Biochemist: Our starting design is a nanobody against a NIPSNAP domain-containing protein from Sphingomonadales.

Target: MIFLKAEIAINPGHLEAMLELLETRIFPIMETKGRWRLVGCFVQRTGRLNTIVDLWEMDDYADFAATYAAFREQPDYPEIRVLLDTYVETETLTFMEARGGLIARRENDLWT

Nanobody: QLQLVESGGGLVQAGGSLRLSCTASGFANVMGWFRQGPGKEREFVASISYSGGTINYADSVKGRFTISRDNAKNTLYLQMNSLKSEDTAVYYCAASNTWRRYGNIYPSQYDYWGKGTRVTVSS

Folding the sequences together gives this model.
């Protein structure tokens, strides 16, 4: 089991639009057409502002690749790609392993 | 540490073609090719995002070189056609964890580097 941190720097004026795109379209695709499990979505309040951090849980790197392929195959992917190219300035991806700490549970799509 | 290993360099006559490969030991978000000719600074050649949706070329290679990647094999390619003597260089594979909207075109934007493969274009 591995974790993905996505740090997404957003172009000025587009933060709320990007959050809506994530919540209503991208997150559901990743979880229902793929096998990623959302741990959390955060907006940075210090450091680099206008930046979203998503944490994902997945089984392995094959799970990452398969889910990303499923995302690219969605009928609305071209429209989503145009929106991402408008909203996102940079995206940094970091794979991580859990160490002796809490791990979000997949069966609990809401934190308990 | 992500490891990058280039192959496919060699000697070729002007007008010829070569295909370079770079195998990564794991995930890379953006991958790119740079080159360094004798007595010159390292220069950008081409870059490609993980999705393949963001591709950039240096003006000097546009129309002659094609970058591609096979994510299932963690492998980056550079198809070089219509080679010129000016293309003689050591070619470096590079990778970045960060995708940038306008492209990853500067060496400082890359976190991992291969050791390079030599391409020599003879007249």
């Amino acid at each position: 089991m591995i974790f993905l941190k996505a740090e997404i720097a957003i172009n000025p004026g587009h933060l709320e639009a990007m959050l809506e795109l994530l919540e209503t379209r991208i997150f559901p695709i990743m979880e229902t057409k793929g096998r990623w499990r959302l741990v959390g979505c955060f907006v940075q309040r210090t450091g680099r502002l206008n930046t979203i951090v998503d944490l994902w849980e997945m089984d392995d790197y094959a799970d990452f690749a398969a889910t990303y392929a499923a995302f690219r195959e969605q009928p609305d992917y071209p429209e989503i790609r145009v929106l991402l190219d408008t909203y996102v300035e940079t995206e940094t991806l970091t794979f991580m392993e859990a160490r002796g700490g809490l791990i979000a549970r997949r069966e609990n799509d809401l934190w308990t | 540490q992500l490891q990058l290993v280039e192959s496919g360099g060699g000697l070729v006559q002007a007008g010829g073609s070569l295909r370079l490969s770079c195998t990564a030991s794991g995930f890379a978000n953006v991958m790119g090719w740079f080159r360094q000719g004798p007595g010159k600074e390292r220069e950008f050649v081409a870059s490609i995002s993980y999705s393949g949706g963001t591709i950039n070329y240096a003006d000097s290679v546009k129309g002659r070189f094609t970058i591609s990647r096979d994510n299932a094999k963690n492998t980056l390619y550079l198809q070089m056609n219509s080679l010129k003597s000016e293309d003689t260089a050591v070619y470096y594979c590079a990778a970045s964890n960060t995708w940038r909207r306008y492209g990853n075109i500067y060496p400082s934007q890359y976190d991992y580097w291969g050791k390079g493969t030599r391409v020599t274009v003879s007249s």

How does it sit?

Structural biologist: Every structure and binding outcome here is computed, and nothing is measured. Numbered sequentially, without an antibody scheme, the nanobody's N97, W99 and R101 in CDR3 pair backbone to backbone with L93, E91 and E89 on a target strand. F27 in CDR1 rests against target F64, L93 and F95, while Y50 and S51 in CDR2 meet a helical surface around target Y68.

Biochemist: What happens with T98S and R101S in the nanobody?

Structural biologist: The pair is predicted to be severely damaging. Originally, T98 hydrogen-bonds to and packs against target T92, and R101 lies against target D85 and E89. The serines remove a methyl group and a long, positive side chain, but the variant cannot be placed reliably, so the cause is unclear.

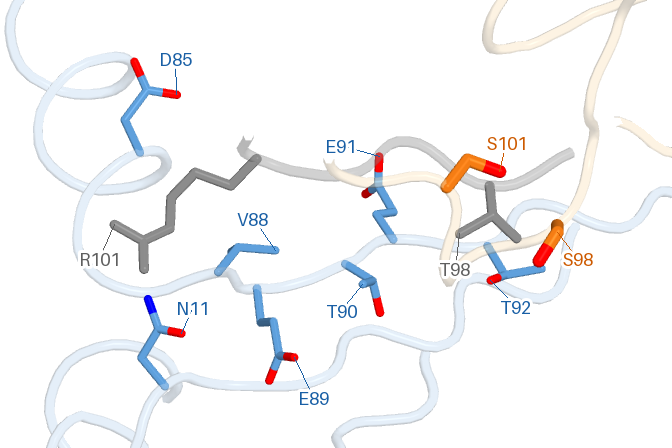
T98S and R101S are overlaid on the earlier pose near target D85, E89 and T92, with old side chains gray, new ones orange and target residues blue. The close-ups each come from a single predicted structure, whose polar contacts are dashed; only those that persist from model to model count as bonds in the text.

Biochemist: What about Y50F with R100G?

Structural biologist: That greatly underperforms the start in silico. Y50 leans on target F64 and Y68, while R100 only grazes target E89 and T90. No dependable pose emerges. The missing hydroxyl could matter, or glycine could loosen CDR3.

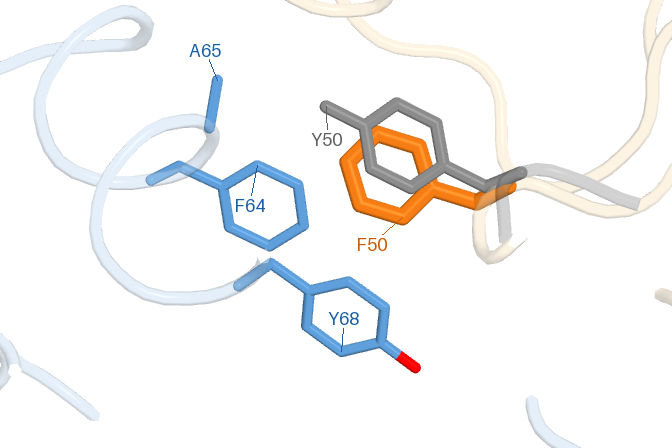
Y50F is shown beside target F64, A65 and Y68.

Biochemist: And N97L with R101G?

Structural biologist: Heavy damage is predicted. Both original residues pair with the target strand, and glycine may make that segment too flexible. Without a trustworthy pose, the new contacts are unknown.

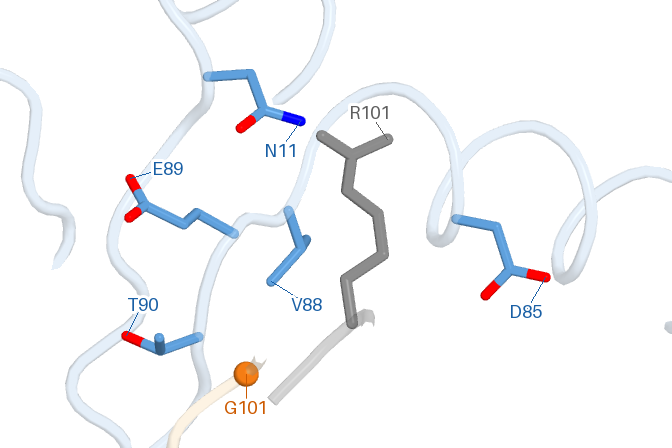
R101G is overlaid on the earlier pose near target D85, V88 and E89.

Biochemist: How do F27Y and T98S fare?

Structural biologist: They fall far below the start in silico. Tyrosine adds a hydroxyl where F27 meets the target's hydrophobic patch, and serine trims the side chain touching target T92. The new placement is uncertain. T98S now appears in two poor variants, though never alone.

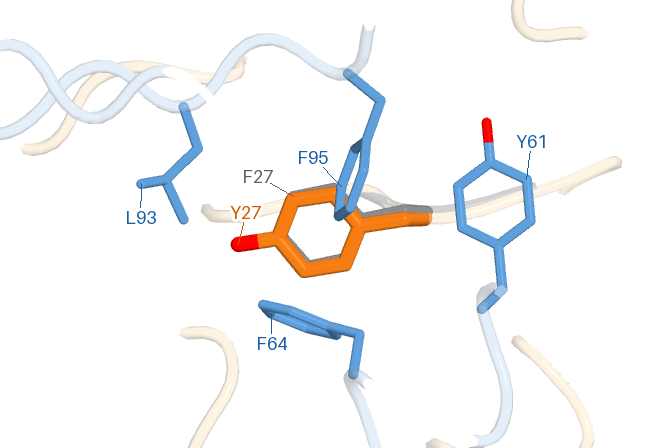
F27Y is overlaid on the earlier pose beside target F64, L93 and F95.

Biochemist: What does the step with N29Q and S51D do?

Structural biologist: It is predicted to be advantageous, giving a new best design so far. N29 hydrogen-bonds to the backbone of target E91; the longer Q29 also bonds to E91 and still touches target L93. D51 retains serine's contacts with target Y68 and R72, adding packing against R72, a hydrogen bond to Y77 and a salt bridge with R81. A carboxylate plausibly suits this arginine-bearing surface, although either substitution may contribute.

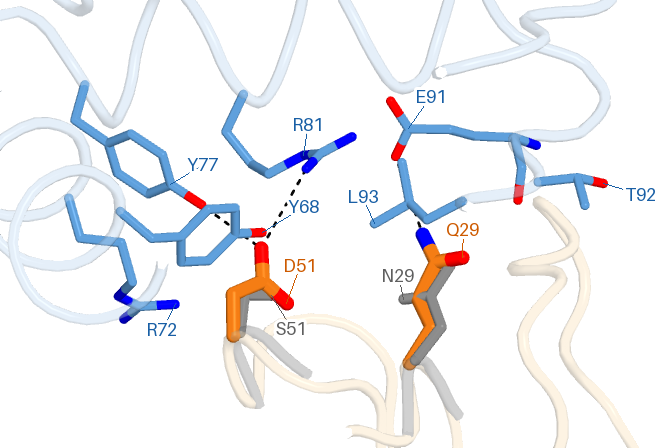
S51D and N29Q are shown with target Y68, R72, Y77, R81, E91 and L93.

Biochemist: Building on that, what about T54S and R101S?

Structural biologist: This outperforms its parent in silico, and both substitutions carry forward. Position 54 in CDR2 has no lasting target contact either way. S101 keeps the backbone pairing with target E89 and adds hydrogen bonds to the target backbone at V88 and E89. Arginine's packing on E89 goes, as does W99's on target T90. A small hydroxyl seems to fit here, so the earlier loss with R101S may reflect T98S or the different background.

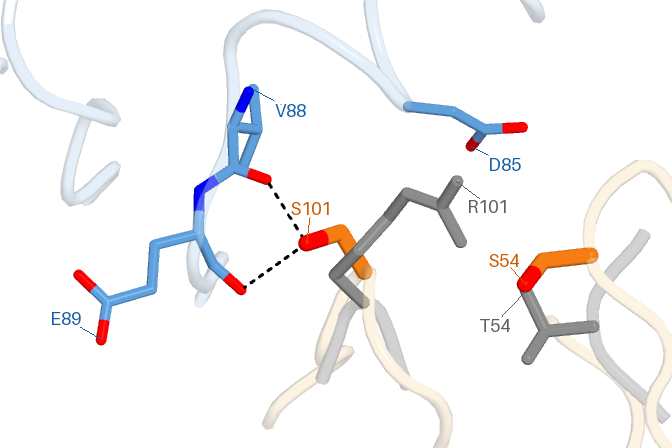
R101S and T54S are shown with target D85, V88 and E89.

Biochemist: Next, Y50F with D51T?

Structural biologist: This underperforms the best design so far in silico. F50 still contacts target F64 and Y68. T51 preserves the hydrogen bonds to target R72 and Y77 but, being neutral, loses the salt bridge with R81. That is a likely cost, though Y50F may share the blame.

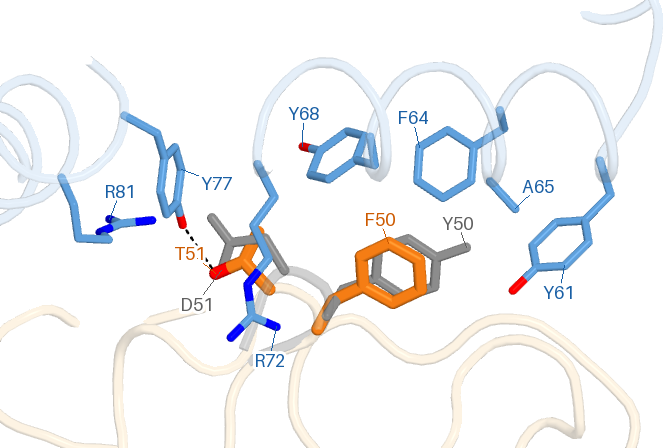
D51T and Y50F appear among target F64, Y68, R72, Y77 and R81.

Biochemist: What comes of Q29L and W99F?

Structural biologist: They are predicted to be very damaging. L29 trades the hydrogen bond to target E91 for wider hydrophobic contact across F64, L93 and F95. The smaller F99 loses tryptophan's packing on target D85 and V88, and its backbone pairs with target L93 instead of E91. The strand pairing seems to slip, and a new salt bridge from D51 to target R72 does not compensate.

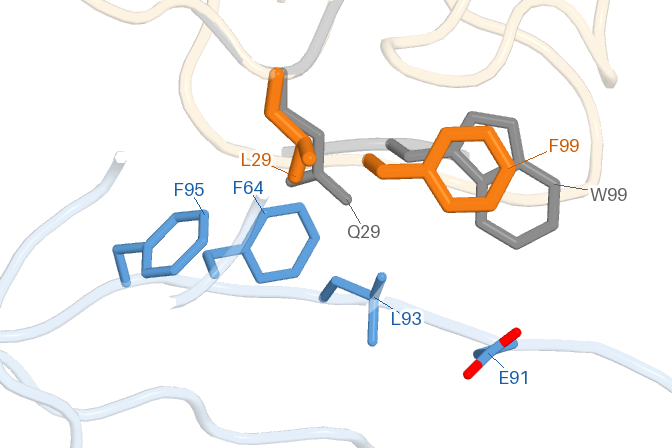
W99F and Q29L appear near target F64, E91, L93 and F95, with the old binder overlaid on the new pose.

Biochemist: And Q29I with N97Y?

Structural biologist: The variant underperforms badly in silico, and its pose shifts. I29 likewise leaves target E91 for the hydrophobic patch. Y97 reaches target Y61 and switches its backbone partner from L93 to F95, while the nanobody's W99 takes up L93. F27 loses target L93 and F95, and D51 loses target Y77. The added hydrophobic contacts apparently displace better ones.

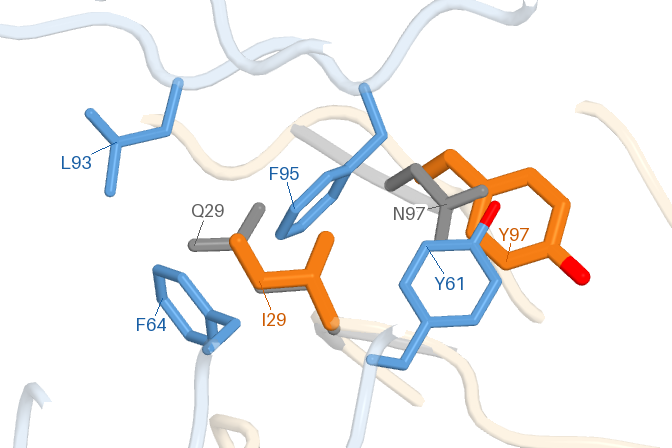
Q29I and N97Y appear near target Y61, F64, L93 and F95, with the old binder overlaid on the new pose.

Biochemist: How about Y50K and D51Y?

Structural biologist: Severe damage is predicted, with no credible pose. Lysine replaces the ring lying against target F64 and Y68 with a charge, while bulky tyrosine removes the carboxylate paired with target R81. Either could disrupt CDR2's fit.

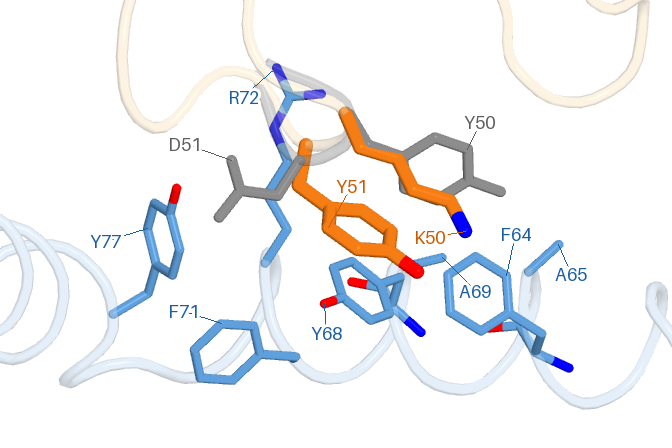
D51Y and Y50K are overlaid on the earlier pose near target F64, Y68, R72 and Y77.

Biochemist: What about N97Q with Y102G?

Structural biologist: That step is predicted to be advantageous and becomes the best design so far. Q97, a longer amide, keeps asparagine's backbone pairing with target L93. Position 102 in CDR3 has no persistent target contact before or after losing its ring. The contacts do not explain the gain.

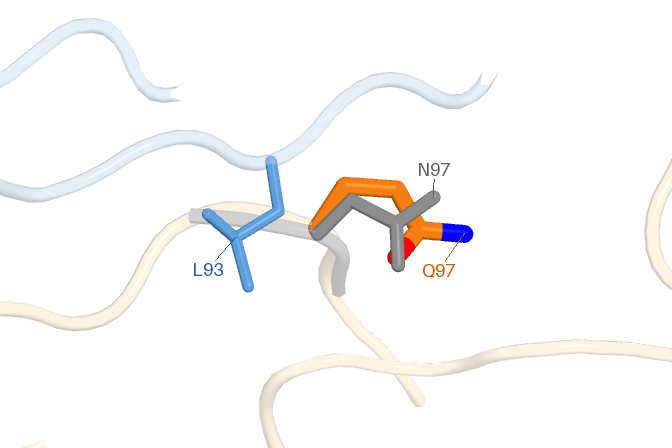
N97Q is shown beside target L93.

Biochemist: From there, Y50W with Q97N?

Structural biologist: It underperforms by a wide margin in silico. W50 touches target F64 and Y68 just as tyrosine does, and N97 still pairs with target L93. S101 exchanges its hydrogen bond to target V88 for packing on E89. The larger ring may fit less well, but its effect cannot be separated from the reversion at 97.

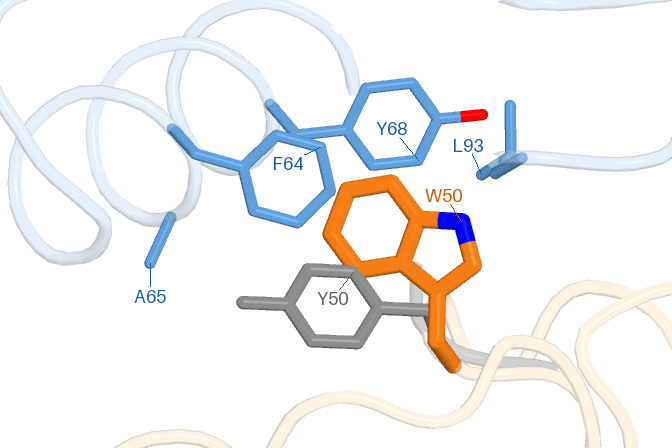
Y50W is shown with target F64, A65, Y68 and L93.

Biochemist: And Y50E with S101G?

Structural biologist: These are predicted to be strongly damaging. E50 keeps target Y68 but loses F64, and its negative charge near target E91 probably causes repulsion. G101 retains backbone pairing but, lacking a hydroxyl, loses the bond to target V88. Q29 gains a hydrogen bond to the backbone of target L93, without rescuing the design.

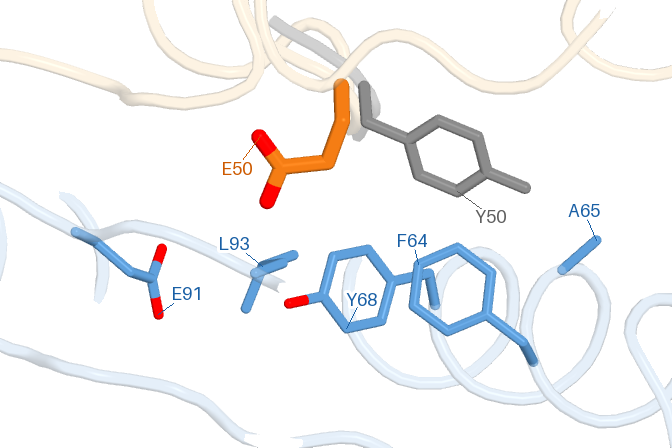
Y50E is shown near target F64, Y68 and E91.

Biochemist: What do Q97H and W99L do?

Structural biologist: Together they underperform sharply in silico. Both positions keep their backbone pairing, but leucine loses tryptophan's contact with target V88, and S101 again swaps its bond to V88 for packing on target E89. This suggests that strand pairing alone is insufficient.

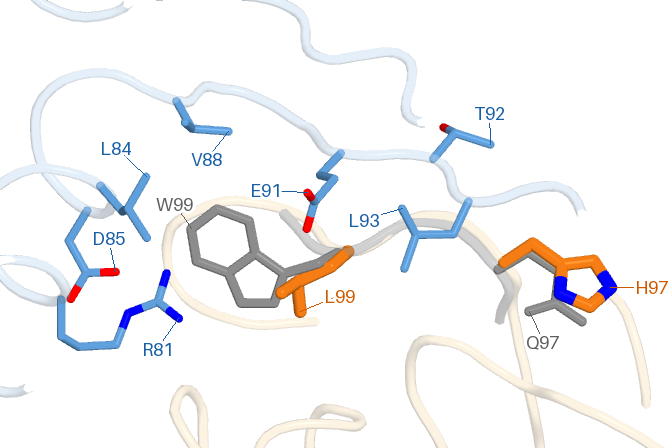
W99L and Q97H appear with target D85, V88, E91 and L93.

Biochemist: How does D51S with Q109D compare?

Structural biologist: It is predicted to be damaging. Serine keeps target Y68 and the backbone hydrogen bond with R72, but gives up the R72 packing, Y77 hydrogen bond and R81 salt bridge. S101 also loses target V88 and packs on E89. Position 109 in CDR3 has no stable target contact in either form, so losing aspartate is the likelier cause.

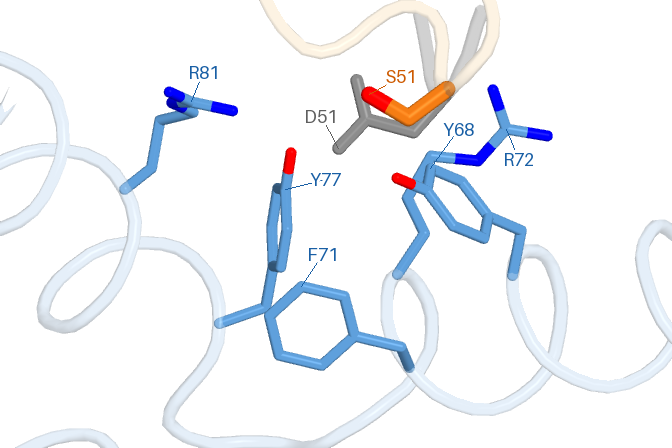
D51S is shown among target Y68, R72, Y77 and R81.

Biochemist: And F27Y with W99Y?

Structural biologist: Here the predicted damage is large. Y27 keeps phenylalanine's contacts with target F64, L93 and F95. Y99 retains target V88 and the backbone pairing, adding packing on target E91 and a hydrogen bond to D85. These contacts do not account for the loss, though a hydroxyl in the hydrophobic patch could be costly.

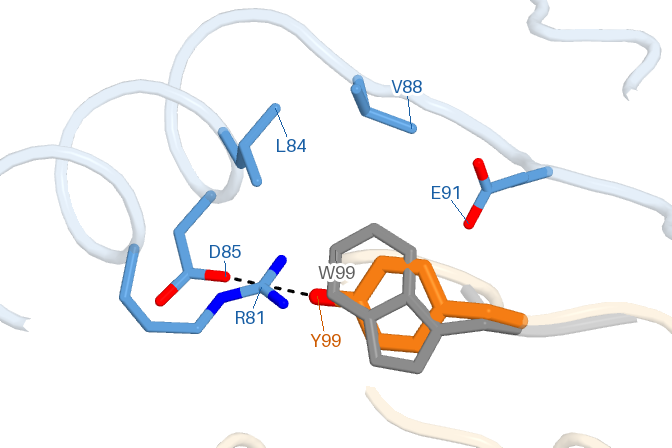
W99Y is shown with target D85, V88 and E91.

Biochemist: Which design is best overall?

Structural biologist: The one carrying N29Q, S51D, T54S, N97Q, R101S and Y102G. It far outperforms the start in silico, with a confidently predicted interface.

Its sequence: QLQLVESGGGLVQAGGSLRLSCTASGFAQVMGWFRQGPGKEREFVASISYDGGSINYADSVKGRFTISRDNAKNTLYLQMNSLKSEDTAVYYCAASQTWRSGGNIYPSQYDYWGKGTRVTVSS

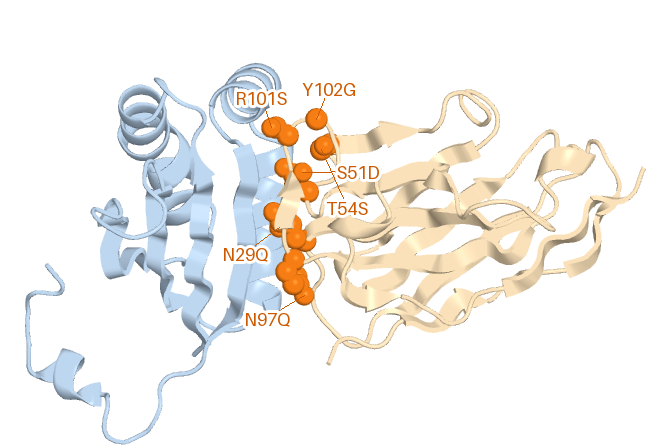
The final complex shows the target in pale blue and the nanobody in pale orange, with side chains that differ from the start as orange spheres.

Biochemist: So what does this target want from a binder?

Structural biologist: The predictions favor a CDR3 paired with the target strand from E89 to L93. Glutamine fits at binder position 97, threonine at 98 against target T92, tryptophan at 99 against target V88, and serine at 101 bonding to the target backbone. They also favor the binder's aromatic F27 and Y50 around target F64, its polar Q29 reaching target E91, and its acidic D51 facing target Y77 and R81.

Because substitutions come in pairs, individual preferences remain inferences. Still, the predictions argue against hydrophobic replacements at binder position 29, which accompany slipped strand pairing, and against a charge at 50, losing the charge at 51, or glycine at 101. Even conservative swaps at 27, 50, 98 and 99 appear only in designs that underperform.